Researcher: The target is a bacterial cold shock domain-containing protein, and the binder is a 65-residue minibinder.
Target sequence: MRLKGKVKWFDSKKGYGFITREDGQGDVFVHWSEVKSEGFKTLVQGEEVEFSLKEDPKGVKAVEVERLAPPASPRPRQQQRPQARSGRGAPRGRR
Starting binder sequence, our first parent sequence: SEREVVRRVLDMLSSRASDLAFMKMYIIRNAPPGSPLAQRLIDILEREYDETLEMIDILKRYLAQ

The two are predicted to dock like this:
Amino acid sequence: MRLKGKVKWFDSKKGYGFITREDGQGDVFVHWSEVKSEGFKTLVQGEEVEFSLKEDPKGVKAVEVERLAPPASPRPRQQQRPQARSGRGAPRGRR
Amino acid sequence: SEREVVRRVLDMLSSRASDLAFMKMYIIRNAPPGSPLAQRLIDILEREYDETLEMIDILKRYLAQ
């Protein structure tokens, strides 16, 4: 069963934090070792995630945590065809 | 091989680190404020967590060579 939530806080030095569940049932613990990612196993505050709960005699924690999508940043249009240029030619007209 | 053993131990240490941090946060959130027993356990768990992270760092550096 997959749940959604937002990262409430994550300490990048210690490697753990909490996710606020969208179902209103409070916060759930997450450790970096449970993050499904090849590269950086860190989370960013406010990031939307999908996860499963692991029921443990000690309590409940998030496992198999996946980022849904990183927030889009405003980017200079550079890799897709340069903004609708009035023709073709160089990306910069002032040289 | 030594690298395979290190990788497996690294996985085990990562799981241990998760459990230690979980237990520490569980006590912080559920124990009565000012409990001397809770404070002692939290201090011990934090120390063990830091030591576990140190071992993880050592093994990660080994695997990165």
């Amino acid at each position: 069963m997959r749940l959604k939530g937002k990262v409430k806080w994550f300490d990048s030095k210690k490697g753990y934090g909490f996710i606020t569940r969208e179902d209103g049932q409070g916060d759930v613990f997450v450790h970096w070792s449970e993050v499904k990612s090849e590269g950086f196993k860190t989370l960013v505050q406010g990031e939307e995630v999908e996860f499963s709960l692991k029921e443990d005699p000690k309590g409940v924690k998030a496992v198999e945590v996946e980022r849904l999508a990183p927030p889009a940043s405003p980017r200079p249009r550079q890799q897709q065809r340069p903004q609708a240029r009035s023709g073709r030619g160089a990306p910069r007209g002032r040289r | 091989s030594e690298r395979e053993v290190v990788r497996r131990v690294l996985d085990m240490l990562s799981s241990r680190a998760s459990d230690l941090a979980f237990m520490k946060m569980y006590i912080i959130r559920n124990a009565p404020p000012g409990s001397p027993l809770a404070q002692r356990l939290i201090d011990i768990l934090e120390r063990e967590y830091d030591e576990t992270l140190e071992m993880i760092d050592i093994l990660k550096r080994y695997l990165a060579q």

Modeller: Every structure here is computed, and whatever we say about binding is a computer's prediction, not a measurement.

Researcher: Take S18D/R29K/E46K/L53V first. In the parent sequence, S18 on helix 1 sits against the target's H31 and hydrogen-bonds to its K61. R29, also on helix 1, lies on the target's F18. On helix 2, L53 only grazes W32, and E46 has no lasting contact. Does the binder attach better than before?

Modeller: No, the prediction is that it attaches far less well, so the parent sequence stays as it is. The model gives no dependable pose for this mutant, so there are no new contacts to read. With four replacements made together, the fall can't be pinned on any one of them.

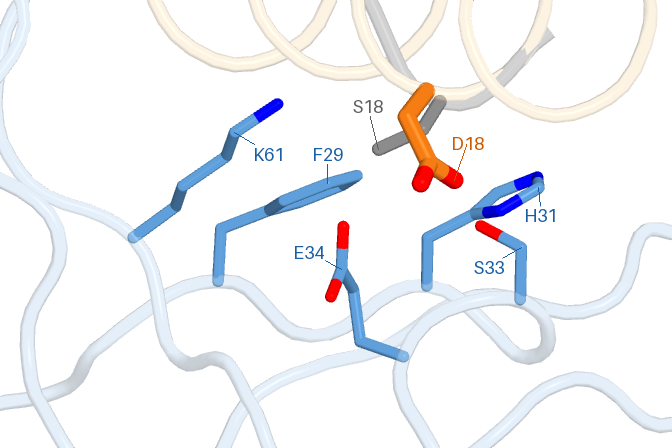
Close-up of S18D, laid onto the earlier design's pose, with the old side chain in gray, the new one in orange and the target's F29, H31, S33, E34 and K61 in blue. In every panel, a dashed line is a polar contact in that particular model; the text goes by what most predictions agree on, which may be fewer bonds.

Researcher: Now E46D alone, at that helix 2 position with no lasting target contact. What outcome for binding would you anticipate?

Modeller: An improvement, by the prediction, and D46 joins the parent sequence. The new side chain just reaches the target's Y16, while the binder's R29 gains a salt bridge with the target's D27. That extra charge pairing may help, but D46 itself does so little that the contacts explain the gain only in part.

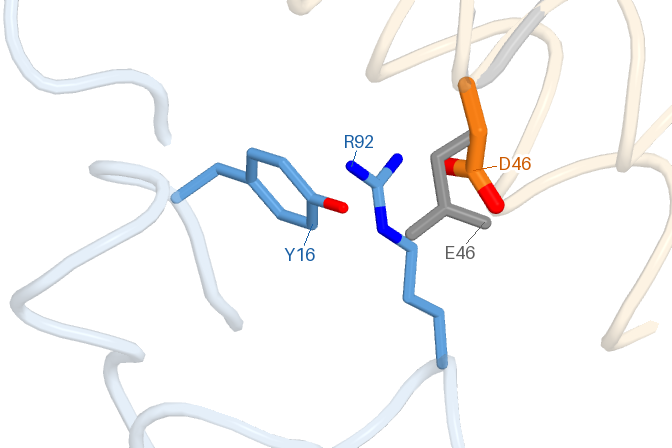
Close-up of E46D, with the old binder laid onto the new pose, beside the target's Y16 and R92.

Researcher: Let me know whether S18I tends to improve or spoil binding. S18 still lies against H31 and hydrogen-bonds to K61.

Modeller: It tends to spoil it, and the predicted loss is large. The parent sequence keeps S18. I18 rests on both H31 and K61, and nearby D19 and F22 now press on the target's K58, while D46 forms a salt bridge with K14. Isoleucine can't make the serine's hydrogen bond, which may cost something, but these contacts don't account for so big a drop.

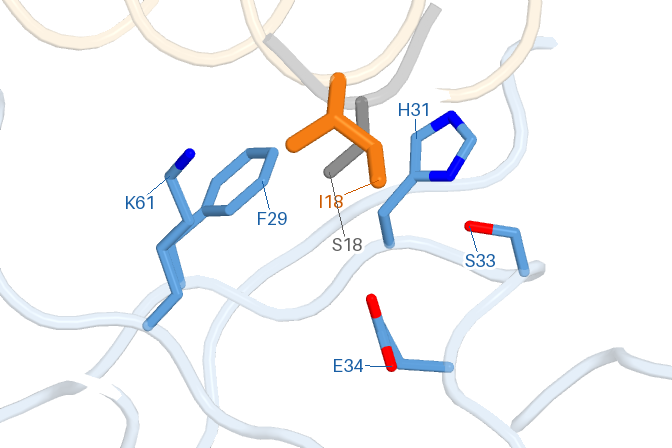
Close-up of S18I with the target's F29, H31, S33, E34 and K61.

Researcher: Next is F22M, on helix 1. F22 lies against the target's F29, G59 and K61. Does this mutant attach better than the parent sequence?

Modeller: No, it is predicted to attach less well, and F22 stays. M22 still covers F29, G59 and K61, and it touches K58 too. The visible loss is next door, where the binder's D19 gives up its salt bridge with K61 and rests on K58 instead. Losing that charge pairing may contribute to the decline.

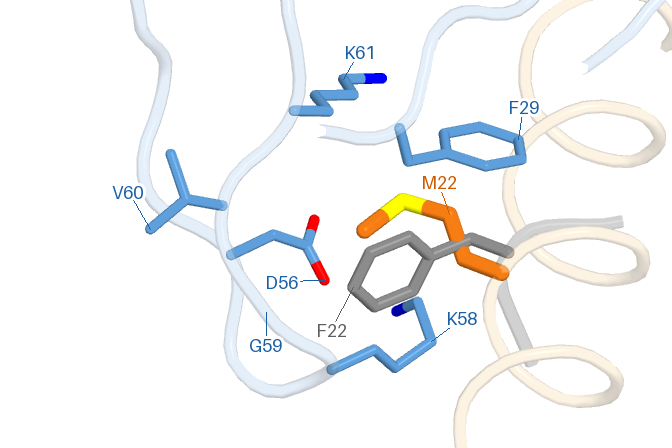
Close-up of F22M with the target's F29, D56, K58, G59, V60 and K61.

Researcher: What would you anticipate from S14I? S14 is near the start of the helix 1 contact surface, and it only brushes H31, W32 and S33.

Modeller: An improvement is predicted, so I14 enters the parent sequence alongside D46. The isoleucine settles against W32. A greasy side chain probably suits that large aromatic ring better than a small polar serine does.

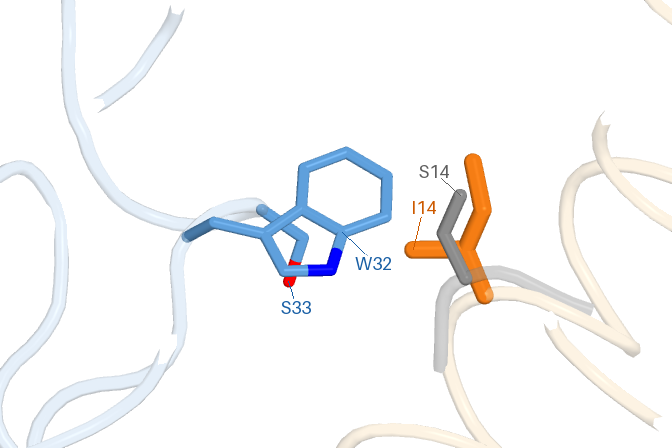
Close-up of S14I with the target's W32 and S33.

Researcher: Consider F22T/M25E/R29K/L53V. F22 covers F29, K58, G59 and K61. M25 sits among four aromatics, W9, Y16, F18 and F29. R29 lies on F18 and pairs with D27, and L53 grazes K14 and W32. Does this combination improve binding or spoil it?

Modeller: It tends to spoil it, badly, according to the prediction. None of the four is kept. No trustworthy pose comes out, so the new contacts are unknown. Placing a charged glutamate among those aromatic rings is a plausible problem, but the other three changes could share the blame.

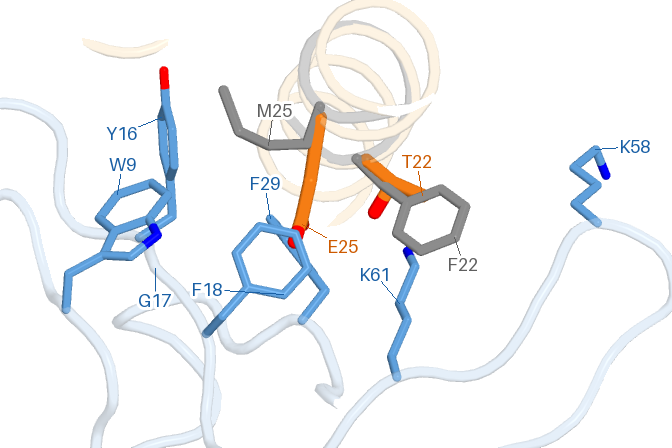
Close-up of M25E and F22T, laid onto the earlier design's pose, with the target's W9, Y16, G17, F18, F29, K58 and K61.

Researcher: Try S18I again, now that the parent sequence carries I14 and D46. S18 has the same contacts as before, with H31 and K61. Does the binder attach better this time?

Modeller: No, the prediction is again for much weaker attachment, and S18 remains. I18 lies against H31 and K61, and D19 adds a contact with K58. The hydrogen bond to K61 is gone, but the side chain still covers the same two residues, so the contacts again leave most of the loss unexplained.

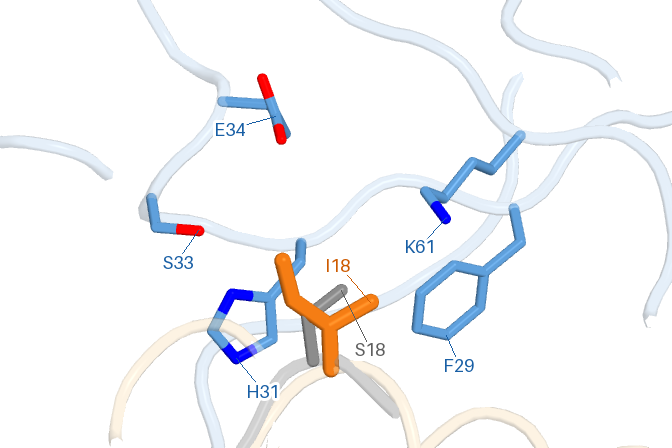
Close-up of S18I in the parent sequence carrying I14 and D46, with the target's F29, H31, S33, E34 and K61.

Researcher: What about D19N? D19 is the helix 1 aspartate that makes a salt bridge with the target's K61.

Modeller: A steep decline is predicted, so D19 stays. The model can't place this mutant dependably. Asparagine is close to aspartate in size but carries no charge, so it can't form a salt bridge with a lysine. As this is a single replacement, the missing negative charge is the likely reason.

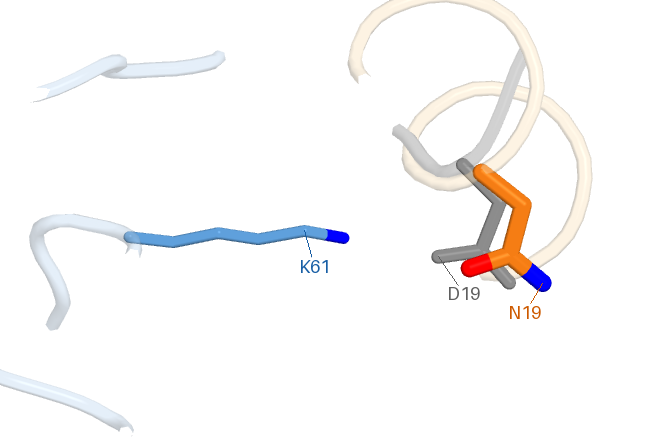
Close-up of D19N, laid onto the earlier design's pose, with the target's K61.

Researcher: Would S18T/A21H/D46E/L53I improve or spoil binding? S18 touches H31 and K61, and A21 on helix 1 tucks against Y16 and F29. D46 and L53, both on helix 2, make only light contact, D46 with K14 and Y16, L53 with K14 and W32.

Modeller: It is expected to spoil it, by a wide margin, and the parent sequence is unchanged. There is no reliable pose to inspect. Histidine is much larger than alanine and may crowd the spot against Y16 and F29, but the set of four doesn't show which replacement does the harm.

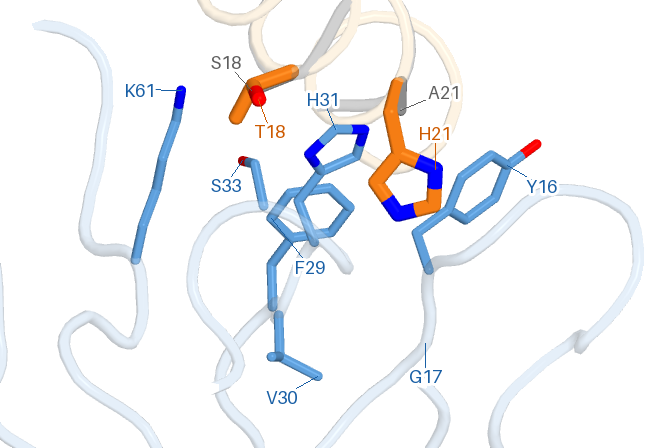
Close-up of S18T and A21H, laid onto the earlier design's pose, with the target's Y16, G17, F29, V30, H31, S33 and K61.

Researcher: Then M25Y, which puts an aromatic side chain where M25 meets W9, Y16, F18 and F29. Does it attach better?

Modeller: No, far less well, by the prediction, and M25 stays. Y25 keeps only F18 and loses W9, Y16 and F29. The binder's R29 also comes away from F18. Tyrosine is bulkier than methionine and has a polar hydroxyl, and one or both may suit this greasy cluster poorly.

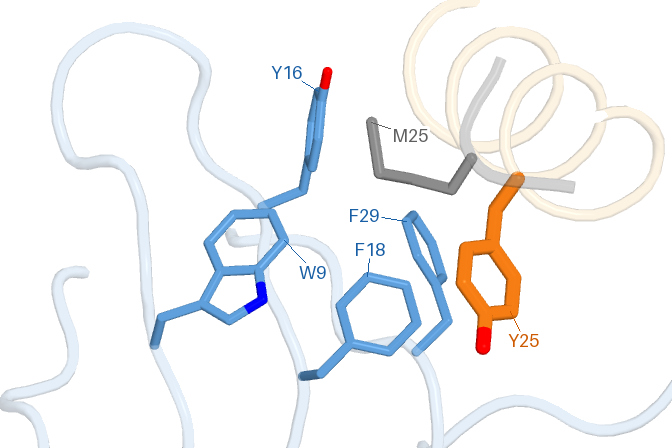
Close-up of M25Y with the target's W9, Y16, F18 and F29.

Researcher: What do you anticipate for D46E alone? D46 only skims K14 and Y16.

Modeller: Essentially no change is predicted, so the parent sequence keeps D46. E46 has no lasting contact with the target, and D19 gains one with K58. Both side chains are acidic and neither does much here, which fits the flat result.

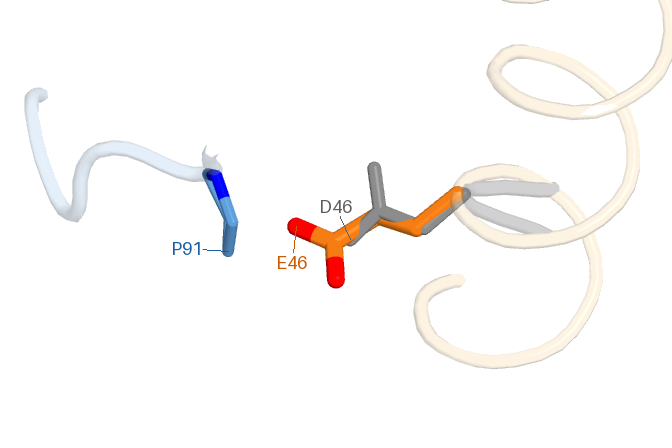
Close-up of D46E, with the old binder laid onto the new pose, beside the target's P91.

Researcher: Does A17I/K24E/R29E/Y49F improve or spoil binding? A17 just touches H31, K24 hydrogen-bonds to Y16, and R29 lies on F18 and pairs with D27. Y49 on helix 2 lies against K14, Y16 and H31, with hydrogen bonds to H31 and to the backbone of K14.

Modeller: The prediction is that it spoils it severely, and all four are dropped. No pose is dependable. R29E sets an acid near the target's acidic D27, and Y49F removes a hydroxyl that could hydrogen-bond. Either could hurt, but nothing here separates them from the other two.

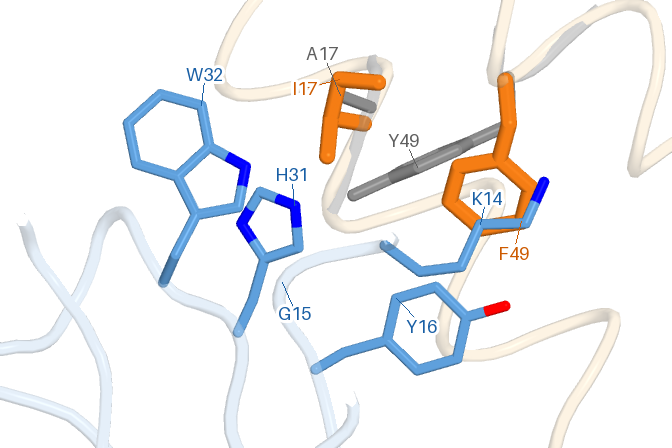
Close-up of Y49F and A17I, laid onto the earlier design's pose, with the target's K14, G15, Y16, H31 and W32.

Researcher: Now A21I on its own, where the small A21 sits against Y16 and F29. Is the binder predicted to attach better?

Modeller: No, much less well, so A21 is retained. The model finds no pose it can stand behind. Isoleucine is greasy, as alanine is, so added bulk is the likelier trouble than polarity.

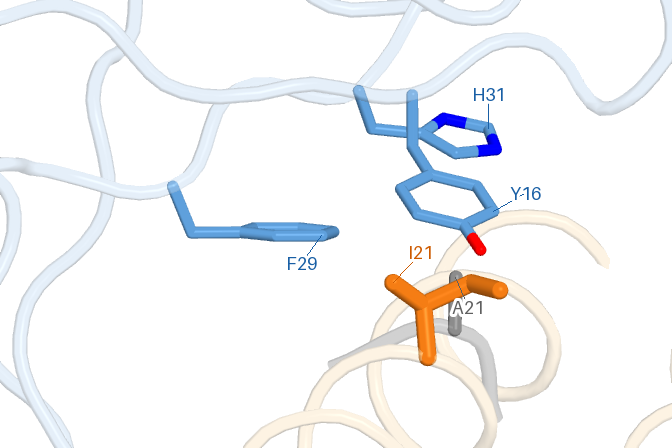
Close-up of A21I with the target's Y16, F29 and H31.

Researcher: And Y49L, which takes away the tyrosine that contacts K14, Y16 and H31 and makes those two hydrogen bonds?

Modeller: A sharp decline is anticipated, and Y49 stays. L49 touches only Y16, and the whole binder shifts. S18 leaves H31, F22 leaves G59, and D19 loses its salt bridge with K61. D11 now pairs with the target's K54 and K61, but also sits near the like-charged D56. Leucine can't replace tyrosine's hydrogen bonds, which probably matters.

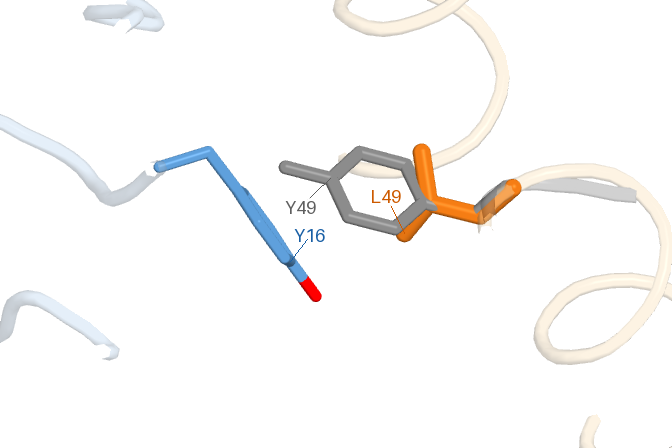
Close-up of Y49L, with the old binder laid onto the new pose, beside the target's Y16.

Researcher: Next, A17S/S18I/F22M/M25F together. A17 brushes H31, and S18 contacts H31 and K61. F22 covers F29, K58, G59 and K61, and M25 covers W9, Y16, F18 and F29. Does this tend to improve or spoil binding?

Modeller: It tends to improve it, by the prediction, and all four replacements enter the parent sequence. S17 hydrogen-bonds to H31, and I18 lies against H31. M22 and F25 keep every target contact of the residues they replace. L53 now rests on K14, and D19 on K58, though D19 loses its salt bridge with K61 and R29 leaves F18. S18I and F22M each do worse alone, so the benefit seems to depend on the combination. Which partner matters can't be told.

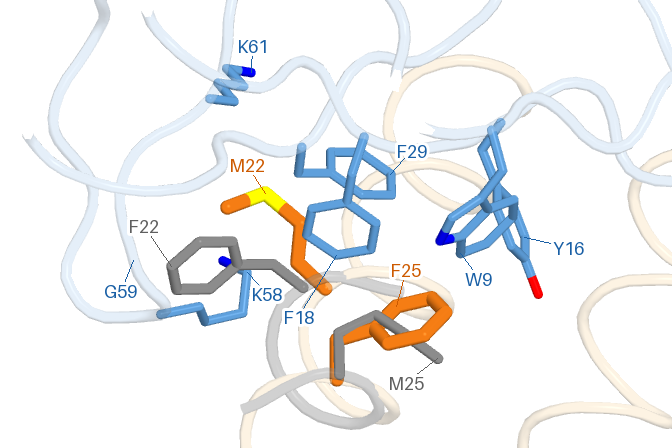
Close-up of F22M and M25F with the target's W9, Y16, F18, F29, K58, G59 and K61.

Researcher: Last, F25S. F25 now lies against W9, Y16, F18 and F29. What outcome would you anticipate?

Modeller: A large decline is predicted, so F25 stays. S25 touches only F18. Serine is small and polar, and probably can't fill a space lined by four aromatic residues.

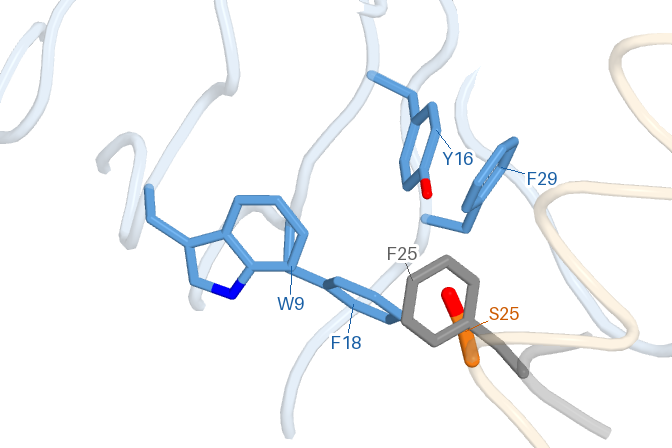
Close-up of F25S with the target's W9, Y16, F18 and F29.

Researcher: So which sequence finishes as the best?

Modeller: It is the parent sequence as it now stands, with S14I, A17S, S18I, F22M, M25F and E46D. It is predicted to bind far better than the starting design.
Final binder sequence: SEREVVRRVLDMLISRSIDLAMMKFYIIRNAPPGSPLAQRLIDILDREYDETLEMIDILKRYLAQ

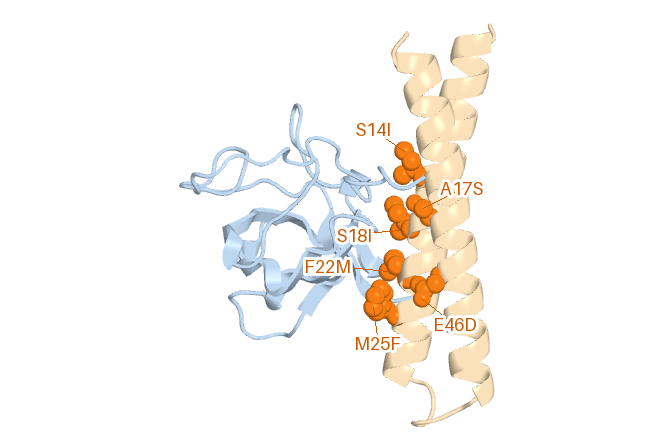
The whole final complex, with the target in pale blue, the binder in pale orange and the side chains that differ from the start as orange spheres.

Researcher: What does this target want from a binder?

Modeller: The predictions favor a greasy side chain at position 25, facing W9, Y16, F18 and F29. Methionine and phenylalanine both serve there, while tyrosine and serine do badly. Position 21, against Y16 and F29, should stay small, as isoleucine alone is costly. Position 14 gains from a greasy residue against W32.

Position 19 should keep its negative charge for the target's lysines. In the final model, D19 pairs with K58 rather than K61. Y49 is worth keeping for its contacts with K14, Y16 and H31, since leucine loses most of them. D50 also pairs with K14 in the final model, but no replacement tests it.

Positions 18 and 22 depend on their surroundings. I18 and M22 each look harmful alone, yet both belong to the best design, so they are best judged alongside S17 and F25. Position 46 tolerates either acid in the one direct comparison made after I14 is in place.

The things to avoid are bulk at 21, loss of charge at 19 and small or polar side chains at 25. Changes at 24, 29 and 53 appear only in groups, so their separate effects remain open.